# Recognition of a NIPSNAP domain by a nanobody

The target is a NIPSNAP domain-containing protein from the TACK group.

Target sequence: MLYIFNFNLKEYKVMEYQKFIKENEKTMVEHAPKGWKYMGTYFYVLGFGPYTAAQFWEISDYADFDTFRNHEDPTWLKLMERSMEFGTPEPTPAWLLREAGDTKITEPKKKP

Starting nanobody, numbered sequentially along the chain: EVQLVESGGGLVQAGGSLRLSCVASGINGLLLYMAWYRQPPGNERDWVATIFNRLTYYADSVKGRFTVSRDNAKNTLYLQMNSLEPEDTATYYCWDHLTDIWGQGTLVTVSS

Predicted structure:
């Protein structure tokens, strides 16, 4: 499943947040909750969406939210605190998607 | 099914205290990123407080008077409201970021 964490950055914080992610992304991945695969951070470019940015994570099932909630790694917790300081304090809804399986447009492949 | 049920509202005199509860049912891992909102009579719904992991954030109007907390064992979000003022009169709602689900609300009336 693909977990999409939508958020809004404080006014004029996009460049500083991009620098923060560049500098800390590896550490974030190394200390992330078990079962949470970081897929990237993206800024919204077009449209009238209510969000500035989104962070994409891959998970297996709903039990991974229990793992996230109970994750007490001090490095992870400090990075989450620092990351949240770039954002507005009002929360935004997440999106949870599953892949439709064998429906992606890919280059034609010969038999495996 | 996921449900959020608020309780603990009532009539209180100015300067008094109340503790609101929000019990989540259906999915126990959903208390990760939650918020309290309130809707004063005849007005729009306003953000009050946010909890994300161990991090808490408050609207300026309630900062220092309100405290949000969570009991993971009971799947319950709390809002401790101290030094209540007549302008705190509203229906209080909890909200969950993952499901984008609201509770039915609990009415708080603060009398002079």
């Amino acid at each position: 499943m693909l977990y999409i964490f939508n958020f809004n950055l404080k006014e004029y914080k996009v460049m500083e947040y991009q620098k923060f992610i560049k500098e800390n992304e590896k550490t974030m991945v190394e200390h992330a909750p078990k079962g949470w695969k970081y897929m990237g951070t993206y800024f919204y470019v077009l449209g009238f969406g209510p969000y500035t940015a989104a962070q994409f994570w891959e998970i297996s099932d709903y039990a991974d939210f229990d793992t996230f909630r109970n994750h007490e790694d001090p490095t992870w917790l400090k990075l989450m605190e620092r990351s949240m300081e770039f954002g507005t304090p009002e929360p935004t809804p997440a999106w949870l998607l599953r892949e439709a399986g064998d429906t992606k447009i890919t280059e034609p492949k010969k038999k495996p | 099914e996921v449900q959020l049920v608020e309780s603990g509202g009532g009539l209180v005199q100015a300067g008094g205290s109340l503790r609101l509860s929000c019990v989540a049912s259906g999915i126990n891992g959903l208390l990760l990123y939650m918020a309290w909102y309130r809707q004063p009579p005849g007005n729009e719904r306003d953000w009050v407080a946010t909890i994300f992991n161990r991090l808490t954030y408050y609207a300026d109007s309630v900062k220092g008077r309100f405290t949000v907390s969570r009991d993971n064992a009971k799947n319950t979000l709390y809002l401790q409201m101290n030094s209540l003022e007549p302008e705190d009169t509203a229906t209080y709602y909890c909200w969950d970021h993952l499901t984008d689900i609201w509770g039915q609300g609990t009415l708080v009336t603060v009398s002079s």

All structures and binding outcomes here are predictions from modeled interfaces, not measurements.

## Step 1: Y33N and L98F

In the starting design, the first reference, binder Y33 in CDR1 rests on target F5 and P91, and L98 in CDR3 on target Y3, F65 and L96. The predicted effect of these substitutions is to reduce binding sharply.

N33 finds no steady partner, and F98 loses target Y3. Asparagine is probably too small and polar for the nonpolar patch, though either substitution could be responsible.

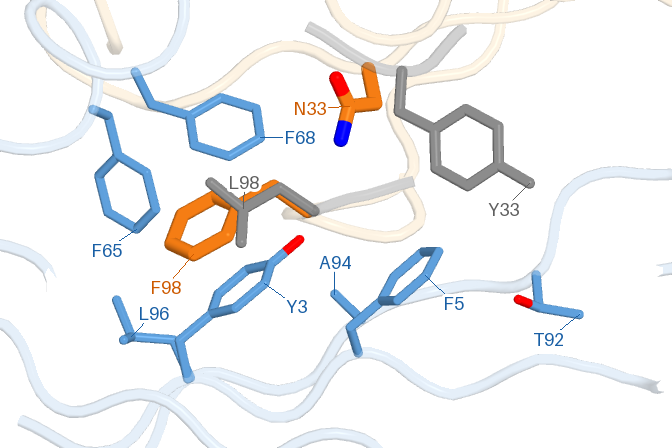
Y33N and L98F near target Y3, F5 and F65, with old side chains gray, new ones orange and target residues blue. Throughout, dashed lines are the polar contacts of just the one model drawn; the text follows the consensus of the predictions, so the two can differ.

## Step 2: F52L and L55V

In CDR2, binder F52 touches target F68 and M84, and L55 touches target E81 and M84. Following these substitutions, the nanobody is predicted to bind more weakly than the reference.

L52 keeps only target M84, and V55 only target E81. The smaller side chains appear to cover less of the helical surface.

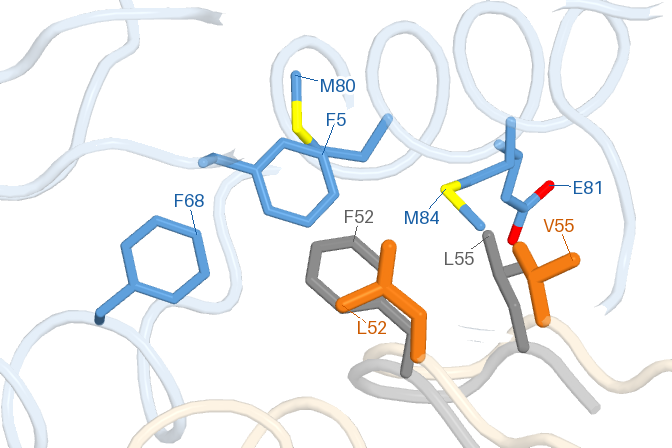
F52L and L55V near target F68, E81 and M84.

## Step 3: H97T and L98Y

Binder H97 in CDR3 hydrogen-bonds to target Y3 and pairs backbones with A94, while binder L98 meets target Y3, F65 and L96. Given these substitutions, predicted binding drops.

T97 bonds to the target backbone at T92 and A94 but not to Y3, and Y98 loses target F65. Either loss may explain the decline.

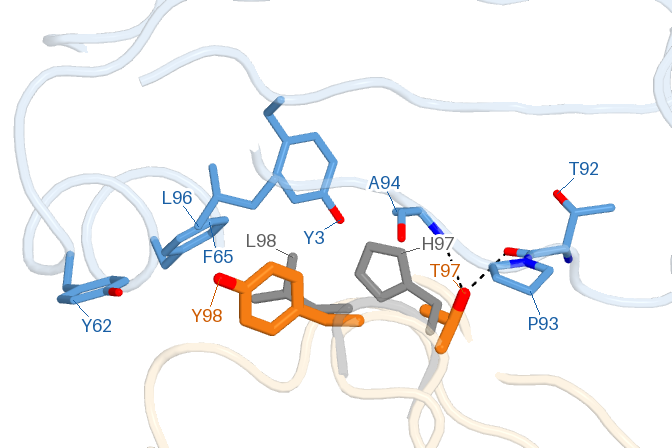
H97T and L98Y near target Y3, F65, T92 and A94.

## Step 4: A35S and L98R

Binder A35 in CDR1 sits against target P91, and L98 against target Y3, F65 and L96. With both substitutions present, the binder's hold is expected to loosen greatly.

The variant cannot be placed reliably, so contacts offer no explanation. A hydroxyl and a charge may be poor matches for these largely nonpolar surfaces.

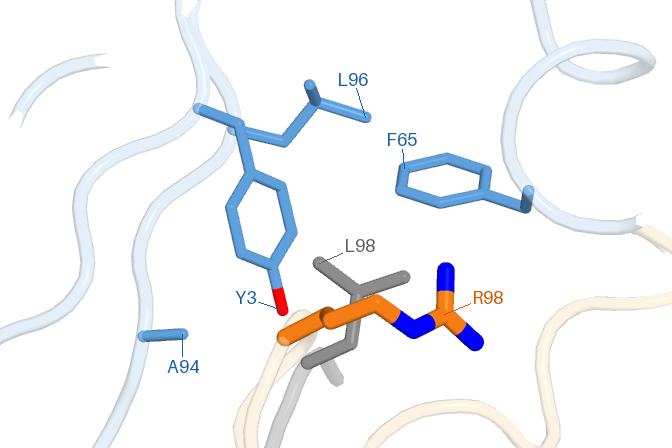
L98R near target Y3, F65 and L96.

## Step 5: A35D and H97V

Binder A35 touches target P91, and H97 bonds to target Y3 and A94. What this variant does to predicted binding is reduce it severely.

Again the binding geometry is uncertain. Burying a carboxylate against proline and removing histidine's hydrogen-bonding ring are both plausible costs.

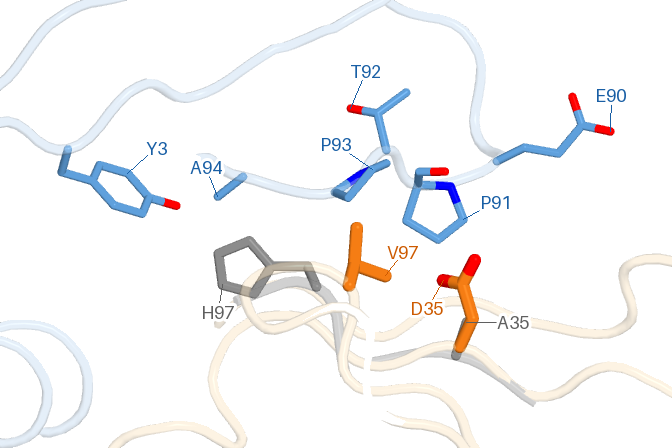
A35D and H97V laid onto the reference pose, near target Y3, P91 and A94.

## Step 6: L98K and D100A

In CDR3, binder L98 contacts target Y3, F65 and L96, and D100 lies against target P93. Following these substitutions, the modeled nanobody binds more weakly.

K98 retains only target F65, and A100 hardly reaches target P93. Reduced packing by the loop is the likely cause.

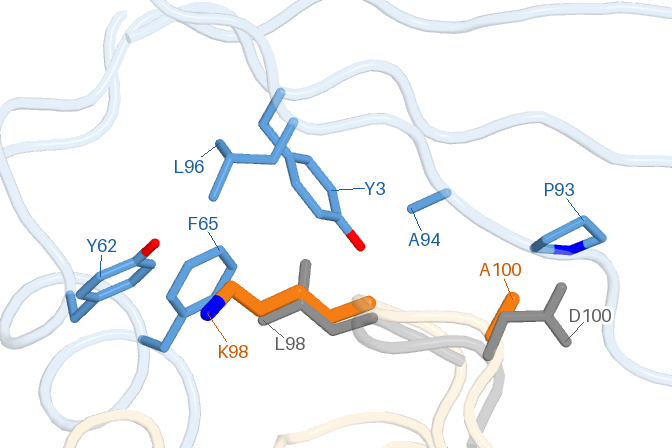
L98K and D100A near target Y3, F65 and P93.

## Step 7: N28I and G29L

In CDR1, binder N28 grazes target D66, and G29 grazes target F65 and D66. Given these substitutions, computed binding stays about level, and the reference stands.

I28 reaches target Y62 and binder L30 meets target D66, while L29 has no lasting contact. This extra packing apparently adds little.

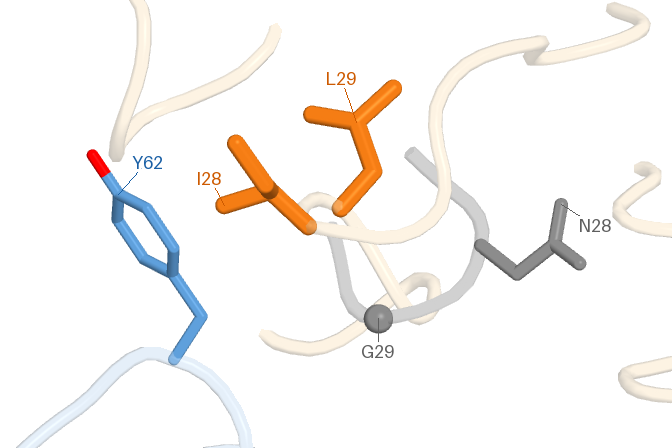
N28I and G29L near target Y62, with the old binder laid onto the new pose.

## Step 8: L31G and T50F

Binder L31 in CDR1 brushes target R69. T50 in CDR2 bonds to the backbone of target P89 and touches P91. With both replaced, the predicted hold is about unchanged, and the reference stays.

The binder shifts, and F50 lies on target M84 and P91. New CDR1 contacts with target R69 and N70 may offset the lost hydrogen bond and the packing lost elsewhere.

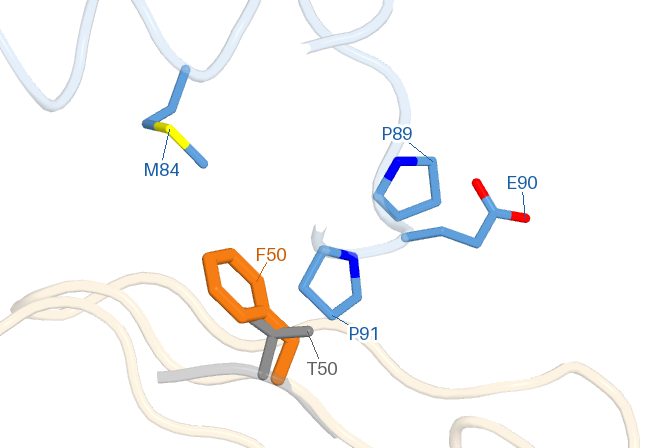
T50F near target M84, P89 and P91.

## Step 9: N53L and L98A

Binder N53 in CDR2 skims target F68, R69 and L77, while L98 rests on target Y3, F65 and L96. The variant does essentially nothing to predicted binding and is not kept.

A98 makes only glancing contact, but L53 gains target M80 and binder H97 gains target F5 and T92. These gains may compensate for the missing leucine.

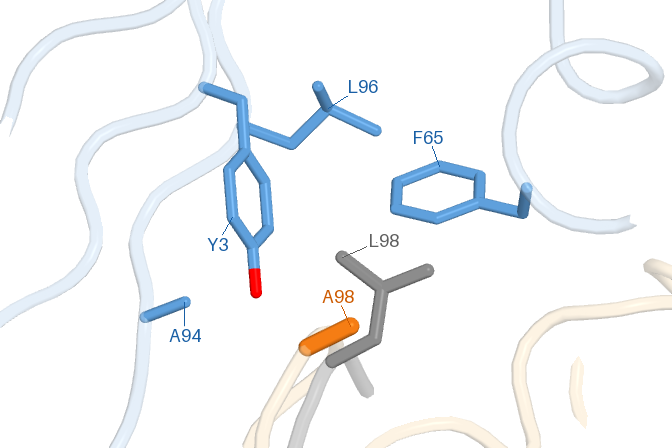
L98A near target Y3, F65 and A94.

## Step 10: Y33D and L55I

Binder Y33 covers target F5 and P91, and L55 touches target E81 and M84. Following these substitutions, the nanobody is predicted to bind far more weakly.

I55 still packs, now against target M80 and E81, but D33 disengages. As in step 1, binder A35 and T50 lose contacts with target P91 and P89, respectively. The parallel suggests that short polar residues suit position 33 poorly.

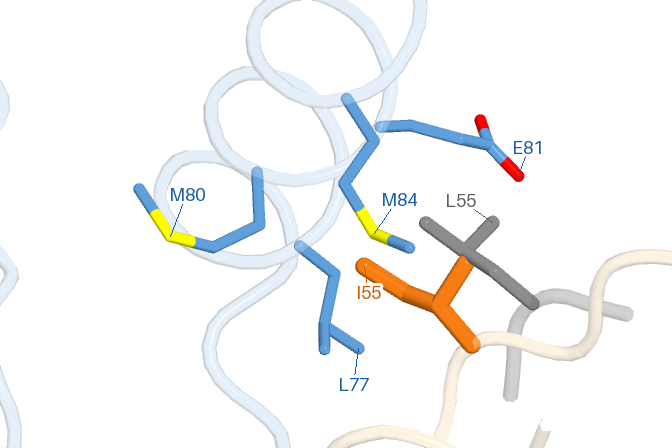
L55I near target M80, E81 and M84.

## Step 11: N28Y and L55M

Binder N28 scarcely reaches target D66, and L55 lies on target E81 and M84. Given these substitutions, modeled binding remains roughly level, and neither is kept.

M55 adds target M80, while Y28 only brushes the surface. Methionine seems to serve much as leucine does.

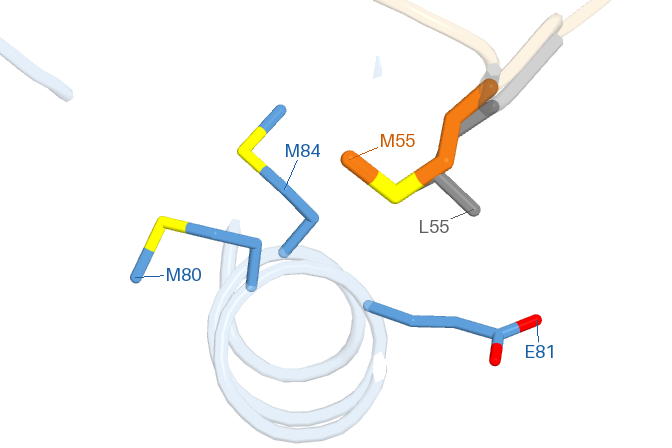
L55M near target M80, E81 and M84.

## Step 12: N28T and L32W

In CDR1, binder N28 grazes target D66, and L32 rests on target F68. Provided both substitutions are present, the hold is predicted to tighten. This variant becomes the reference.

The binder shifts. T28 hydrogen-bonds to target N70, and binder L30 pairs backbones with target R69 and touches E72, while some contacts at target F5, P89 and P91 lapse. W32 has no steady partner, so the gain may come from reseating the loop.

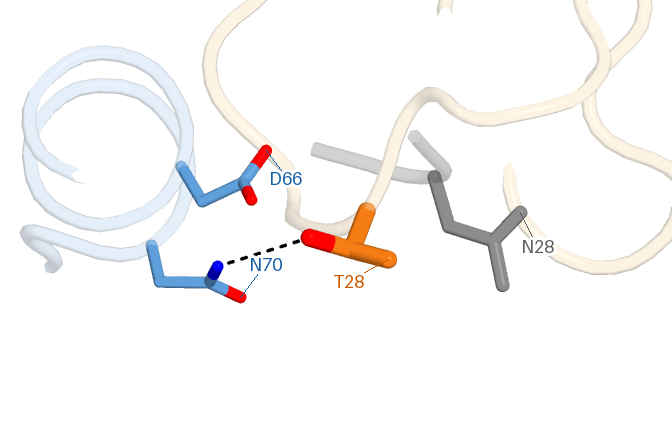
N28T near target D66 and N70, with the old binder laid onto the new pose.

## Step 13: T28I and L55P

Binder T28 now bonds to target N70, and L55 touches target E81. The computed effect of this variant is to reduce binding relative to the new reference.

Both new residues make only faint contact, and the binder moves, releasing L30 from target R69 and E72. Losing threonine's hydroxyl may unseat CDR1, and proline may also strain CDR2.

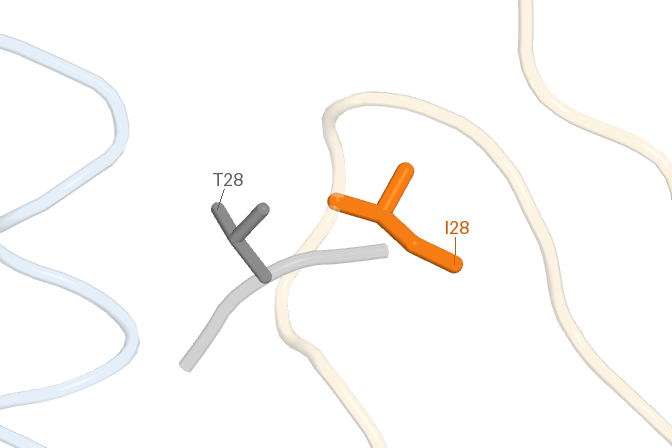
T28I, with the old binder laid onto the new pose and no target residue close enough to draw.

## Step 14: L31S and T50Y

Binder L31 now lies among target F68, R69 and L77 and pairs backbones with R69. T50 only skims target P89 and P91. Following these substitutions, the nanobody is expected to bind much more weakly.

Y50 reaches target M84, but S31 disengages, binder L30 loses target R69 and E72, and framework W47 loses target E90. This pose probably needs nonpolar bulk at 31, although the bulky tyrosine may contribute to the loss.

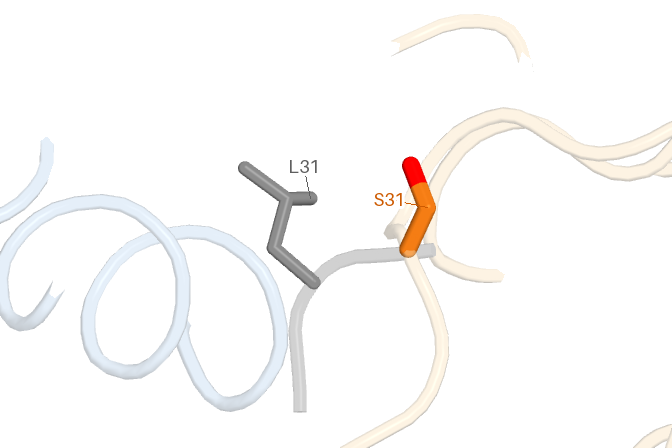
L31S, with the old binder laid onto the new pose and no target residue within drawing range.

## Step 15: L31R and L98Q

Binder L31 contacts target F68, R69 and L77. L98 now touches target Y3, F65, F68 and R69, its backbone bonding to Y3. Given these substitutions, predicted binding falls.

Both backbone bonds survive, R31 meets target E72 and L77, and Q98 bonds to target R69. Neither covers target F68, suggesting that the added polar contact does not repay lost hydrophobic packing.

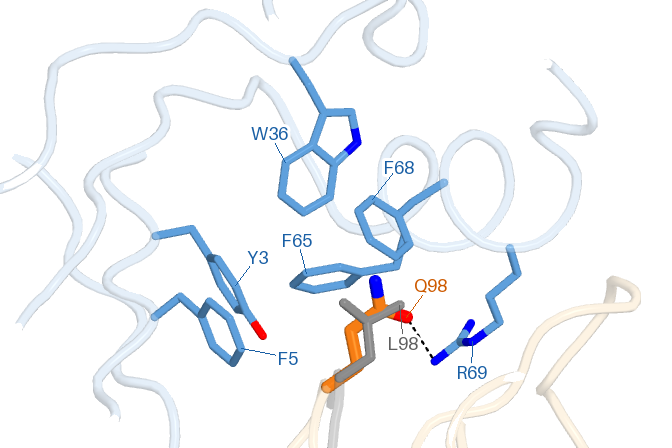
L98Q near target Y3, F65, F68 and R69.

## Step 16: L31I and Y33M

Binder L31 lies on target F68, R69 and L77, and Y33 on target M84 and P91. With these substitutions, the modeled hold is much the same, and the reference stays.

I31 touches target E72 and L77, and new packing by binder W32 may offset lost backbone bonds to target R69. M33 keeps both of tyrosine's partners, implying that nonpolar bulk can suffice there.

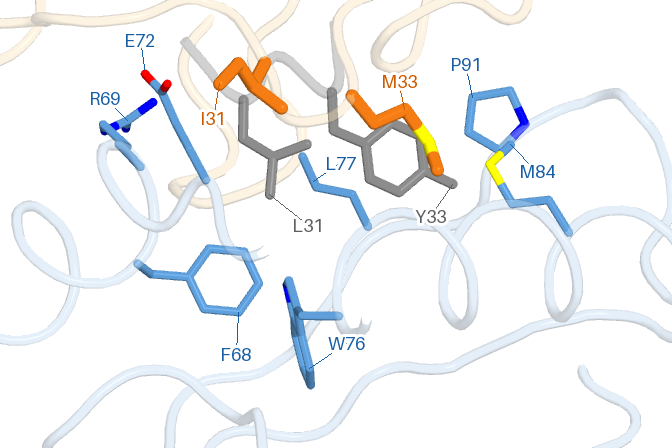
L31I and Y33M near target E72, L77, M84 and P91.

## Step 17: L30K and F52L

Binder L30 pairs backbones with target R69 and touches E72, while F52 spans target M80, E81 and M84. The variant does essentially nothing to predicted binding and is set aside.

K30 forms a salt bridge with target E72 but loses the backbone bond, and L52 keeps only target M84. The charge pair and new CDR1 contacts with target D66 and M80 may balance these losses.

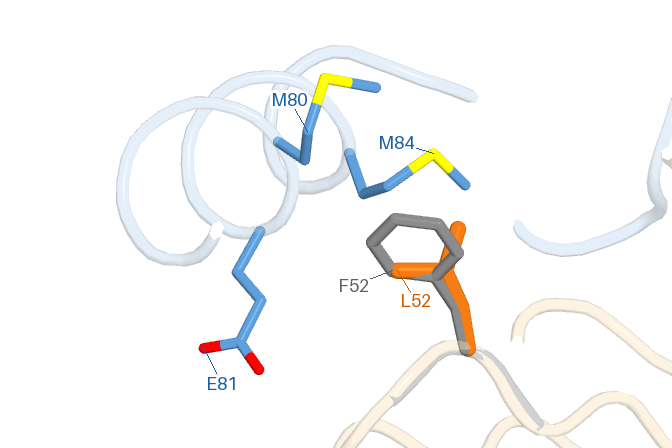
F52L near target M80, E81 and M84.

## Step 18: T28G and L98V

Binder T28 bonds to target N70, and L98 sits among target Y3, F65, F68 and R69. Following these substitutions, the nanobody is predicted to bind more weakly.

G28 has no lasting contact, V98 keeps only target F65, and the binder shifts. As in step 13, binder L30 lets go, consistent with a hydroxyl at 28 helping to position CDR1.

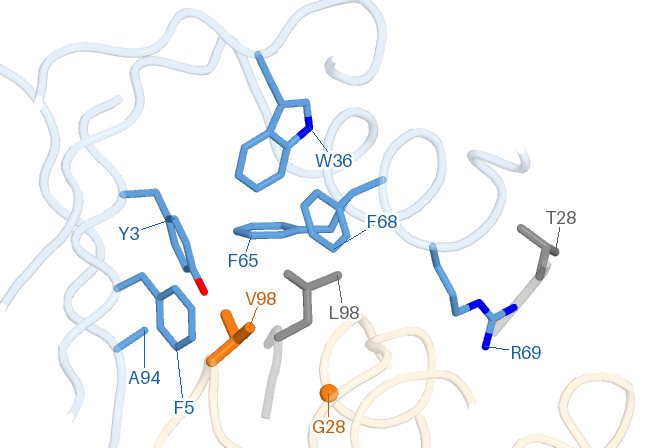
T28G and L98V, with target Y3, F65, F68 and R69.

## Step 19: T28S and L30F

Binder T28 bonds to target N70, while L30 pairs backbones with target R69 and touches E72. Given these substitutions, predicted binding rises, and the variant becomes the reference.

S28 bonds to target N70 through both side chain and backbone and touches D66. F30 preserves leucine's contacts, and binder W32 now lies on target R69 and E72, bonding to the R69 backbone. A closer fit of the whole loop seems likely, though neither substitution can be credited alone.

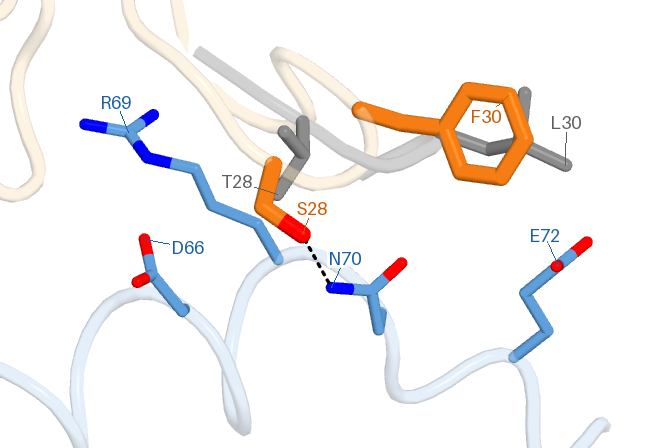
T28S and L30F near target D66, R69, N70 and E72.

## What the target wants from a binder

The best design comes from step 19. It differs from the start by N28S, L30F and L32W and is predicted to bind far more strongly, with a confidently modeled interface.

Final sequence: EVQLVESGGGLVQAGGSLRLSCVASGISGFLWYMAWYRQPPGNERDWVATIFNRLTYYADSVKGRFTVSRDNAKNTLYLQMNSLEPEDTATYYCWDHLTDIWGQGTLVTVSS

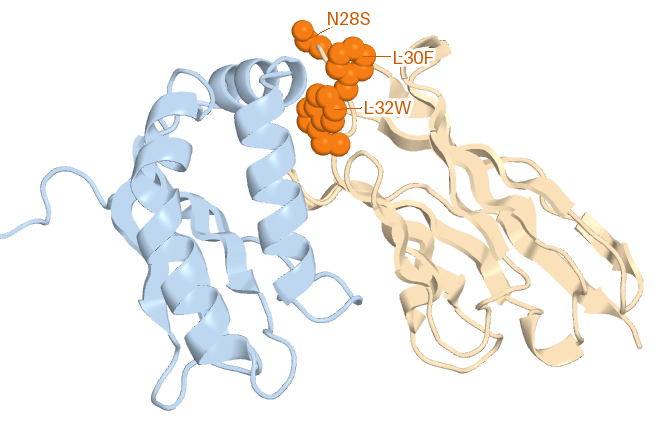
The final complex, with the target pale blue, the binder pale orange and side chains that differ from the start as orange spheres.

The predictions favor a CDR1 seated along target D66 to E72. That means a small hydroxyl residue at binder position 28 to meet target N70, and large hydrophobic residues at 30 to 32 around target R69, E72 and L77.

They also favor nonpolar bulk at binder 33 against target F5, M84 and P91, phenylalanine at 52 against target M80 and M84, and leucine at 98 among target Y3, F65 and F68. In the final model, binder W47, Y57 and W95 cover the target's proline-rich loop, and binder H97 bonds to its backbone. Binder R54 and D96 form salt bridges with target E81 and R69, respectively.

Because substitutions come in pairs, these preferences remain inferences. With that caution, the predictions argue against short polar residues at binder 33 and 35, polar replacements at 31 once CDR1 is seated, loss of the hydroxyl at 28, and charged, polar or aromatic replacements at 98.